Side-chain replacements in an antibody Fv against a TIGR04076 family protein

The starting design was an antibody Fv modelled against a helix and the neighboring loops of a TIGR04076 family protein.

Target sequence: MKKVKITVMRKACYEDLISKYENPIEHACDVEEGKVYIANGWNRPENFCESAWSTISPFVLALSCGGEDIYDGWMKNKKSAMISCNDGFRPVSFLIEAIDK

Starting design: VH: QVQLQESGPGLVKPSQTLSLTCSFSGFSFTDPAIIIGWIRQPSGKGLEWLAHIWAIGIILYNPSLKSRLTISKDTSKNQVSLKITSVTAADTAVYFCARWNMREPAALSWGQGTLVTVSS VL: DIQMTQSTSSLSASVGDRVTITCRASQSIDGYLNWYQQKPGKAVKLLIYWASTLYSGVPSRFSGSGSGTDYTLTISSLQQEDFATYFCQQVYSFPLTFGQGTKLEIK

Predicted structure:
């Protein structure tokens, strides 16, 4: 089983949508761009957001089991995926890469 | 109560395409954690994993068979299909579909299987 | 590919016996191993996943153990309904692979 590196690539913020449709919130996600997590197979990495995990974990599993070329030619690196969390106002983009270790 | 049932042609001639359908009930194929897989068993032999498809459309094939396999889903009909092209006698087997999920990394529920014979 | 070997293809035992079925992986699979029961004309049943976790509804006489490359399924007191073929499966890496099976016959 391959280890899977999850890198926080980008945090977006759609201020126009927030101002128009969202009520004030006390806390937004504070994950830092460049943060790296290592997933081992079927297990969520320590301190990784559960909501984001629900979205990305199928891709993590497929890559950790040696799957390649998800969605047939999608990624330049066949052993990777790019998936965001499910936050429509402040999505976080994750680069998910199988590594040999 | 989860149930899966395979349907197939029974008999297929060599070089033709074998088409199988898995019809299921007791769950909706919309949960991202759910996977449907195909496994086959030649007579008197062991089990061979063929393919997985996730509810969100991720697909994995057994590499030894990948060039001949196509798995697809029709979520509105609660069906998953498998096609095997260019069949030979080596493709004669009982074909099973099974439900997997990511919480219990195993085939949790199996269909009863359908026999497919490749014969001229 | 990870090869799974069940060294015994057929095993005879009596009702009430303690039965152990073994499975060996060609490399370490870190406990990512399942056990299944297959009877003629019936759907295959999951017994054990994650090497030792008993699946819901499976009788407590079934247990699993092992680590690394060596795994066992144990039936503590064999019942008439336990006559079946038993398969191990690794879910450590692609492609997913099964042992060839151990047929348990009642004397």
């Amino acid at each position: 089983m391959k280890k899977v590196k999850i890198t926080v690539m980008r945090k977006a913020c759609y201020e126009d949508l927030i101002s128009k449709y969202e009520n004030p919130i006390e806390h937004a996600c504070d994950v830092e761009e460049g943060k790296v997590y290592i997933a081992n197979g079927w297990n969520r990495p320590e301190n990784f957001c559960e909501s984001a995990w629900s979205t990305i974990s199928p891709f993590v599993l497929a890559l950790s089991c040696g799957g390649e070329d998800i969605y047939d030619g999608w990624m330049k690196n066949k052993k990777s995926a790019m998936i965001s969390c499910n936050d429509g106002f402040r999505p976080v983009s994750f680069l998910i890469e199988a590594i040999d270790k | 109560q989860v149930q899966l049932q395979e349907s197939g042609p029974g008999l297929v001639k060599p070089s033709q395409t074998l088409s199988l359908t898995c019809s299921f009930s007791g769950f909706s194929f919309t949960d991202p954690a759910i996977i449907i897989g195909w496994i086959r068993q030649p007579s008197g032999k062991g089990l061979e994993w063929l393919a997985h498809i996730w509810a969100i459309g991720i697909i994995l094939y057994n590499p030894s068979l990948k060039s001949r396999l196509t798995i697809s889903k029709d979520t509105s009909k609660n069906q998953v299909s498998l096609k095997i092209t260019s069949v030979t006698a080596a493709d004669t087997a009982v074909y099973f579909c099974a439900r997997w999920n990511m919480r219990e990394p195993a085939a949790l529920s199996w269909g009863q299987g359908t026999l497919v014979t490749v014969s001229s | 590919d990870i090869q799974m070997t069940q060294s015994t293809s057929s095993l005879s035992a009596s009702v009430g016996d303690r039965v152990t079925i073994t499975c060996r992986a060609s490399q370490s699979i870190d406990g990512y191993l399942n056990w299944y029961q297959q009877k003629p004309g019936k759907a295959v049943k999951l017994l054990i996943y994650w090497a030792s976790t008993l699946y819901s509804g499976v009788p407590s006489r079934f247990s699993g153990s092992g680590s690394g490359t060596d795994y066992t399924l144990t039936i503590s007191s064999l019942q008439q309904e336990d006559f079946a073929t038993y398969f191990c499966q690794q879910v450590y890496s692609f492609p997913l692979t099964f042992g060839q099976g151990t047929k348990l016959e009642i004397k």

Binder residues carry H: for the heavy chain or L: for the light, target residues have no prefix, and numbering is sequential along each chain. All structures and outcomes were computed, and none was confirmed by experiment.

From CDR-H2, H:W54, H:I56, H:I58 and H:L60 covered a nonpolar face of the helix formed by P58, F59, L61 and A62. In CDR-H3, H:M102 reached between the helix and W42, a loop residue also met by H:P105, L:Y32 and L:W50. L:Y32 and L:Y92 lay against M1, and L:F94 met the end of the helix at C65.

Trial 1 made the replacement H:L60I, where leucine had rested on A62. It was predicted to be beneficial and entered the working design. The isoleucine lay against G67 instead, while H:I58 gained Y71 and L:F94 gained A62 and G67. Moving the branch nearer the backbone may have let these neighbors settle closer to the target.

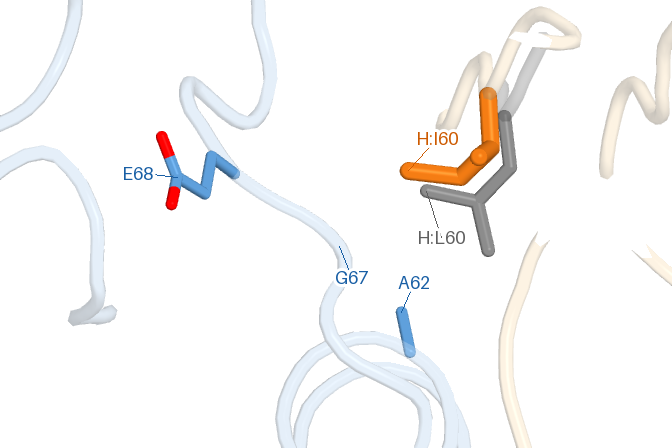
H:L60I beside A62, G67 and E68, with the old side chain gray, the new one orange and target residues blue. Each close-up shows one of several predicted models, with close polar atoms joined by dashes; the discussion ignores those that don't recur across predictions.

Trial 2 tested H:M102F + L:Y32L. The methionine had touched W42, S57, P58 and L61, and the tyrosine M1 and W42. Predicted affinity fell sharply, and both replacements were dropped. Neither new residue could be placed reliably, so crowding by a rigid ring and loss of the tyrosine's packing remained only guesses.

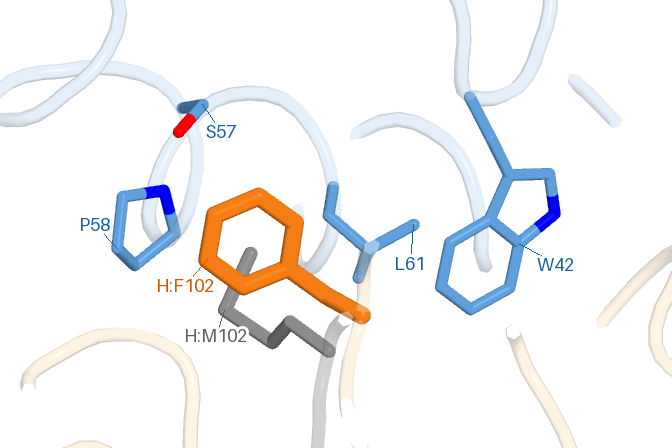
H:M102F with target residues W42, S57, P58 and L61.

In trial 3, L:F94T replaced a phenylalanine that packed against A62, C65 and G67 and shared a backbone hydrogen bond with C65. The variant was predicted to bind worse and was set aside. The threonine's position was uncertain, but so small a side chain probably could not cover the same surface.

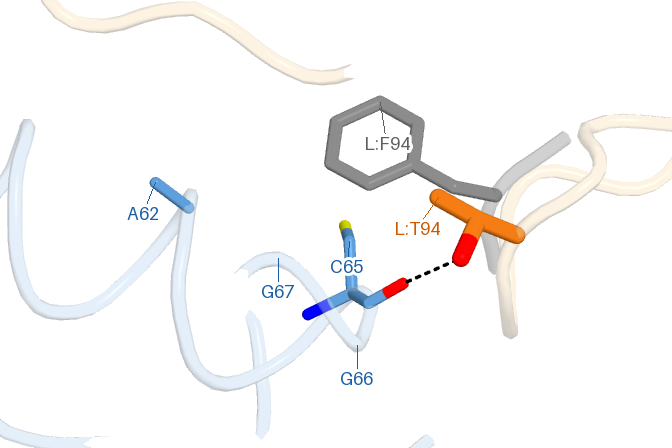
L:F94T with target residues A62, C65, G66 and G67.

Trial 4 introduced H:I58F where isoleucine had met P58, F59 and Y71. This was predicted to destabilize the complex greatly, and isoleucine stayed. No dependable placement emerged for the phenylalanine, whose ring may have been too bulky for the space beside the helix.

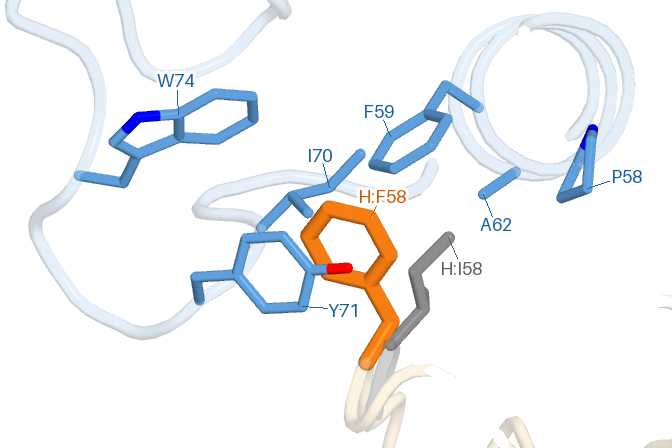
H:I58F laid onto the earlier design's pose, near P58, F59, A62, I70, Y71 and W74.

Trial 5, H:I56V, shortened a residue that touched P58 and F59 and hydrogen-bonded through its backbone to Y71. Predicted affinity rose, and valine joined the working design. It kept F59 and the hydrogen bond but released P58, while H:I58 shifted from Y71 to I70. Removing a carbon perhaps eased the fit of the loop.

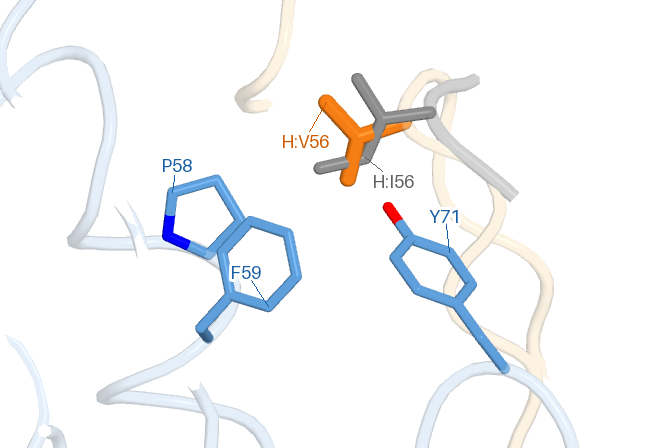
H:I56V with target residues P58, F59 and Y71.

Trial 6 combined H:M102E + L:Y92D. The methionine had been lying against W42, P58 and L61, while the tyrosine touched M1 and hydrogen-bonded to its backbone. The pair was predicted to be helpful and was carried forward. Both new residues kept those contacts, and glutamate added packing and a hydrogen bond with S57. H:W54 also picked up L61, and H:V56 reached P58. A carboxylate is a natural partner for a serine hydroxyl, but either replacement could have supplied the gain.

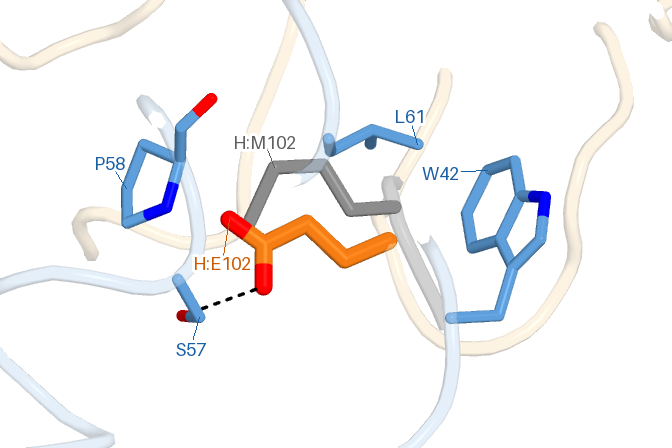
H:M102E with target residues W42, S57, P58 and L61.

Trial 7 tested H:N101M + L:F94E. The asparagine had only grazed W42, whereas the phenylalanine covered A62, C65 and G67. The combination was predicted to be strongly deleterious and was discarded. Methionine found no lasting partner. Glutamate kept the backbone bond to C65, touched G66 and hydrogen-bonded to the G67 backbone. These contacts probably did not repay the lost ring packing, although H:N101M may have shared the blame.

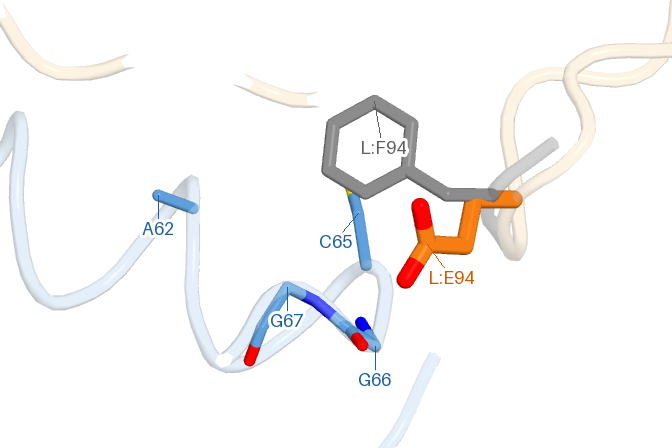
L:F94E with target residues A62, C65, G66 and G67.

Trial 8 restored starting residues with H:I60L + H:E102M. The isoleucine had by then only brushed G67 and E68, while the glutamate touched W42, P58 and L61 and bonded to S57. The variant was predicted to bind far worse, so the working design stood. Leucine met A62 and G67, and methionine met S57, P58 and L61 without the hydrogen bond. H:W54 lost L61, and L:F94 lost A62 and G67. The latter loss mirrored trial 1, suggesting that leucine competed with L:F94 for space, though the methionine's share could not be separated.

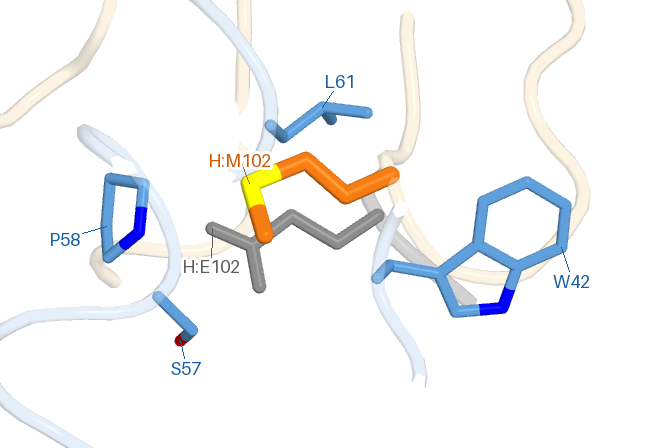
H:E102M with target residues W42, S57, P58 and L61.

In trial 9, H:I58T + H:N101Q replaced an isoleucine seated on P58, F59 and I70 and an asparagine at the fringe of W42. Predicted affinity fell steeply, and neither was kept. The new residues had no reliable placement. Threonine may have put a hydroxyl where nonpolar packing was needed, but it was not tested alone.

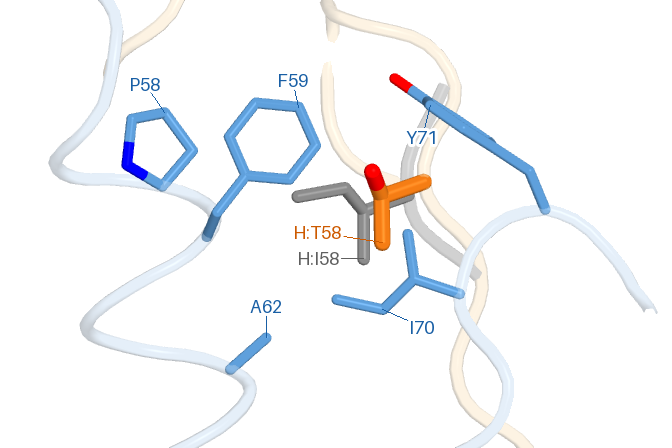
H:I58T laid onto the earlier design's pose, near P58, F59, A62, I70 and Y71.

Trial 10 made L:F94H, exchanging the ring that lay over A62, C65 and G67. It was predicted to be very harmful, and phenylalanine remained. Histidine kept the C65 contacts and added a hydrogen bond to that backbone, but lost A62 and G67. Together with the threonine and glutamate variants, this suggested that broad nonpolar coverage mattered more here than added hydrogen bonds, which must repay the cost of shedding water.

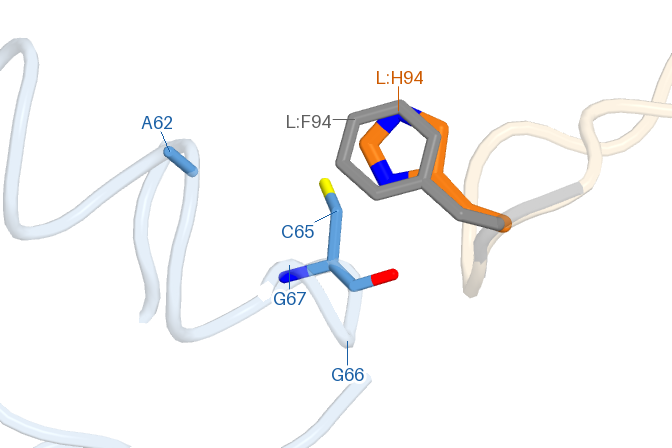
L:F94H with target residues A62, C65, G66 and G67.

Trial 11 introduced L:L96F at a CDR-L3 leucine with no consistent target contact. The replacement was predicted to stabilize the complex and was adopted. Phenylalanine reached C65, probably filling space that the shorter leucine had left open.

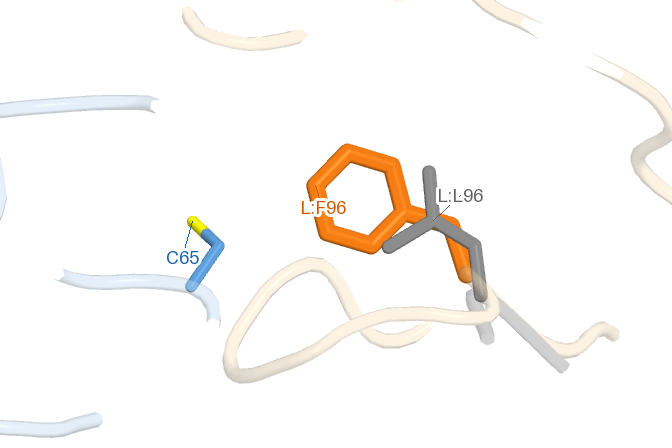
L:L96F with target residue C65.

Trial 12 paired H:E102M + H:P105I. In the working design, glutamate's packing and hydrogen bond involved only S57, and proline rested on W42. The variant was predicted to bind better, and both replacements were retained. Methionine spread across W42, P58 and L61, and isoleucine reached L61. H:I58 gained A62, while L:Y32 lost W42. Fuller nonpolar packing around L61 may have outweighed the lost hydrogen bond. Given trial 8, methionine's value may have depended on its neighbors, or the gain may have come from isoleucine.

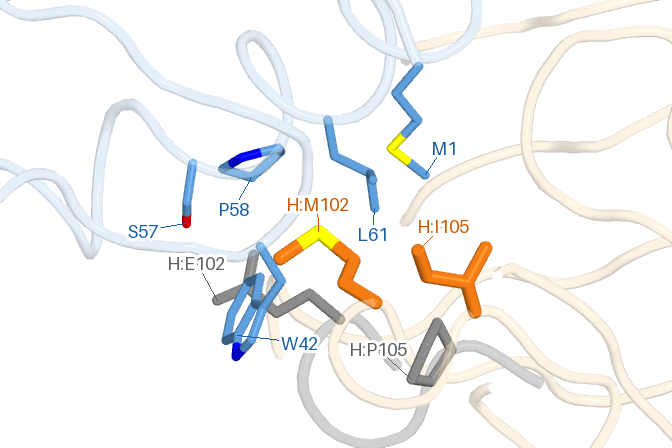
H:E102M + H:P105I with target residues M1, W42, S57, P58 and L61.

Trial 13 tested H:V56P, where valine touched P58 and F59 and bonded through its backbone to Y71. This was predicted to be deleterious, so valine stayed. Proline preserved the hydrogen bond and the P58 contact but lost F59, while H:M102 gained S57. Both isoleucine and valine had reached F59, making its loss a plausible cause, along with proline's backbone constraint.

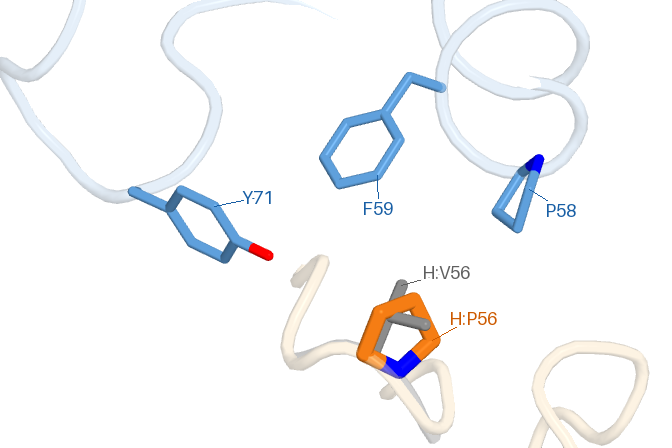
H:V56P with target residues P58, F59 and Y71.

In trial 14, H:W54F + H:R103H replaced a tryptophan lying on P58, L61 and A62 and an arginine against W42. The pair was predicted to be neutral and was not adopted. Phenylalanine kept P58 and A62 but lost L61, histidine only skimmed W42, and H:I58 gained I70. The smaller aromatic ring apparently did much of the tryptophan's work.

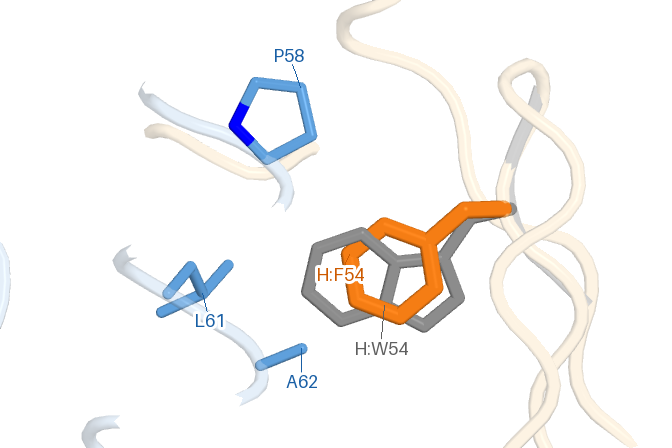
H:W54F with target residues P58, L61 and A62.

Trial 15, H:W54F + H:R103E, revisited the same tryptophan on the helix and arginine on W42. Predicted affinity was about unchanged, and the working design stood. Phenylalanine now covered P58, L61 and A62, glutamate lay against W42, and H:M102 gained S57. Tolerance of the reversed charge suggested that H:R103 offered mainly packing, although offsetting effects within the pair remained possible.

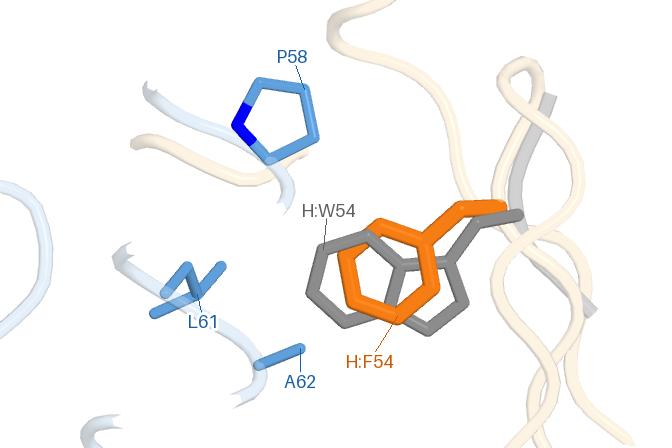
H:W54F beside P58, L61 and A62 of the target.

Trial 16 made H:M102R, where methionine had touched W42, P58 and L61. It was predicted to destabilize the complex severely and was rejected. Arginine hydrogen-bonded to S57 and kept P58 and L61 but lost W42. Since glutamate had been accommodated here, the likely difficulty was arginine's size or positive charge rather than polarity itself.

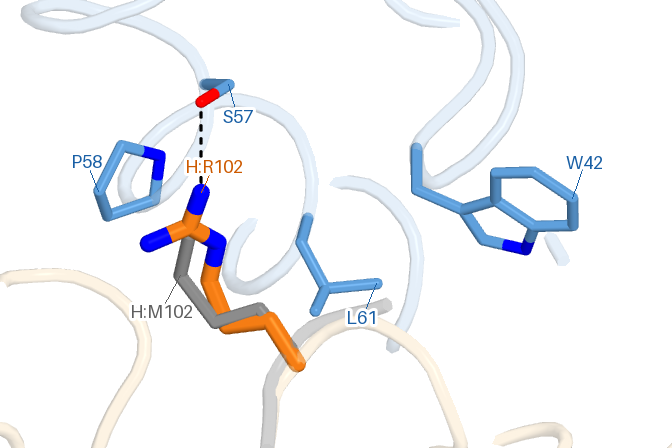
H:M102R with target residues W42, S57, P58 and L61.

The best design overall came from trial 12 and was predicted to bind far better than the start, with a confidently modelled interface. It carried H:I56V + H:L60I + H:P105I + L:Y92D + L:L96F, with H:M102 back at its starting identity.

Final design: VH: QVQLQESGPGLVKPSQTLSLTCSFSGFSFTDPAIIIGWIRQPSGKGLEWLAHIWAVGIIIYNPSLKSRLTISKDTSKNQVSLKITSVTAADTAVYFCARWNMREIAALSWGQGTLVTVSS VL: DIQMTQSTSSLSASVGDRVTITCRASQSIDGYLNWYQQKPGKAVKLLIYWASTLYSGVPSRFSGSGSGTDYTLTISSLQQEDFATYFCQQVDSFPFTFGQGTKLEIK

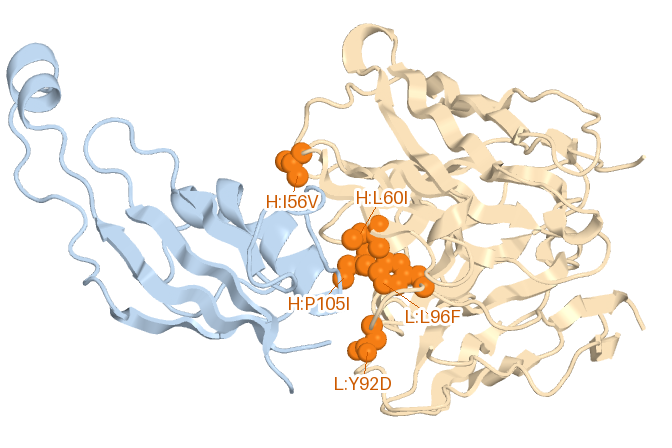
The whole final complex, with the target pale blue, the binder pale orange and side chains that differ from the start as orange spheres.

Against this target, the predictions favored closely fitted nonpolar side chains along the helix. In CDR-H2, that meant the compact, branched H:V56 and H:I58 on P58 and F59, isoleucine over leucine at H:60, and an aromatic ring at H:54, where tryptophan and phenylalanine appeared comparable. Around C65, they favored phenylalanine at both L:94 and L:96. Near W42 and L61, they favored a flexible, medium-sized residue at H:102, with methionine alongside H:I105 faring best. L:D92 maintained the hydrogen bond to M1, though its own contribution was never isolated, and H:103 appeared permissive.

The replacements to avoid were small or polar residues at L:94, phenylalanine at H:58, proline at H:56 and arginine at H:102. Threonine at H:58 and phenylalanine at H:102 were also suspect, but only from paired replacements. A new hydrogen bond accompanied a predicted gain when the surrounding packing survived, and did not rescue variants that gave up that packing.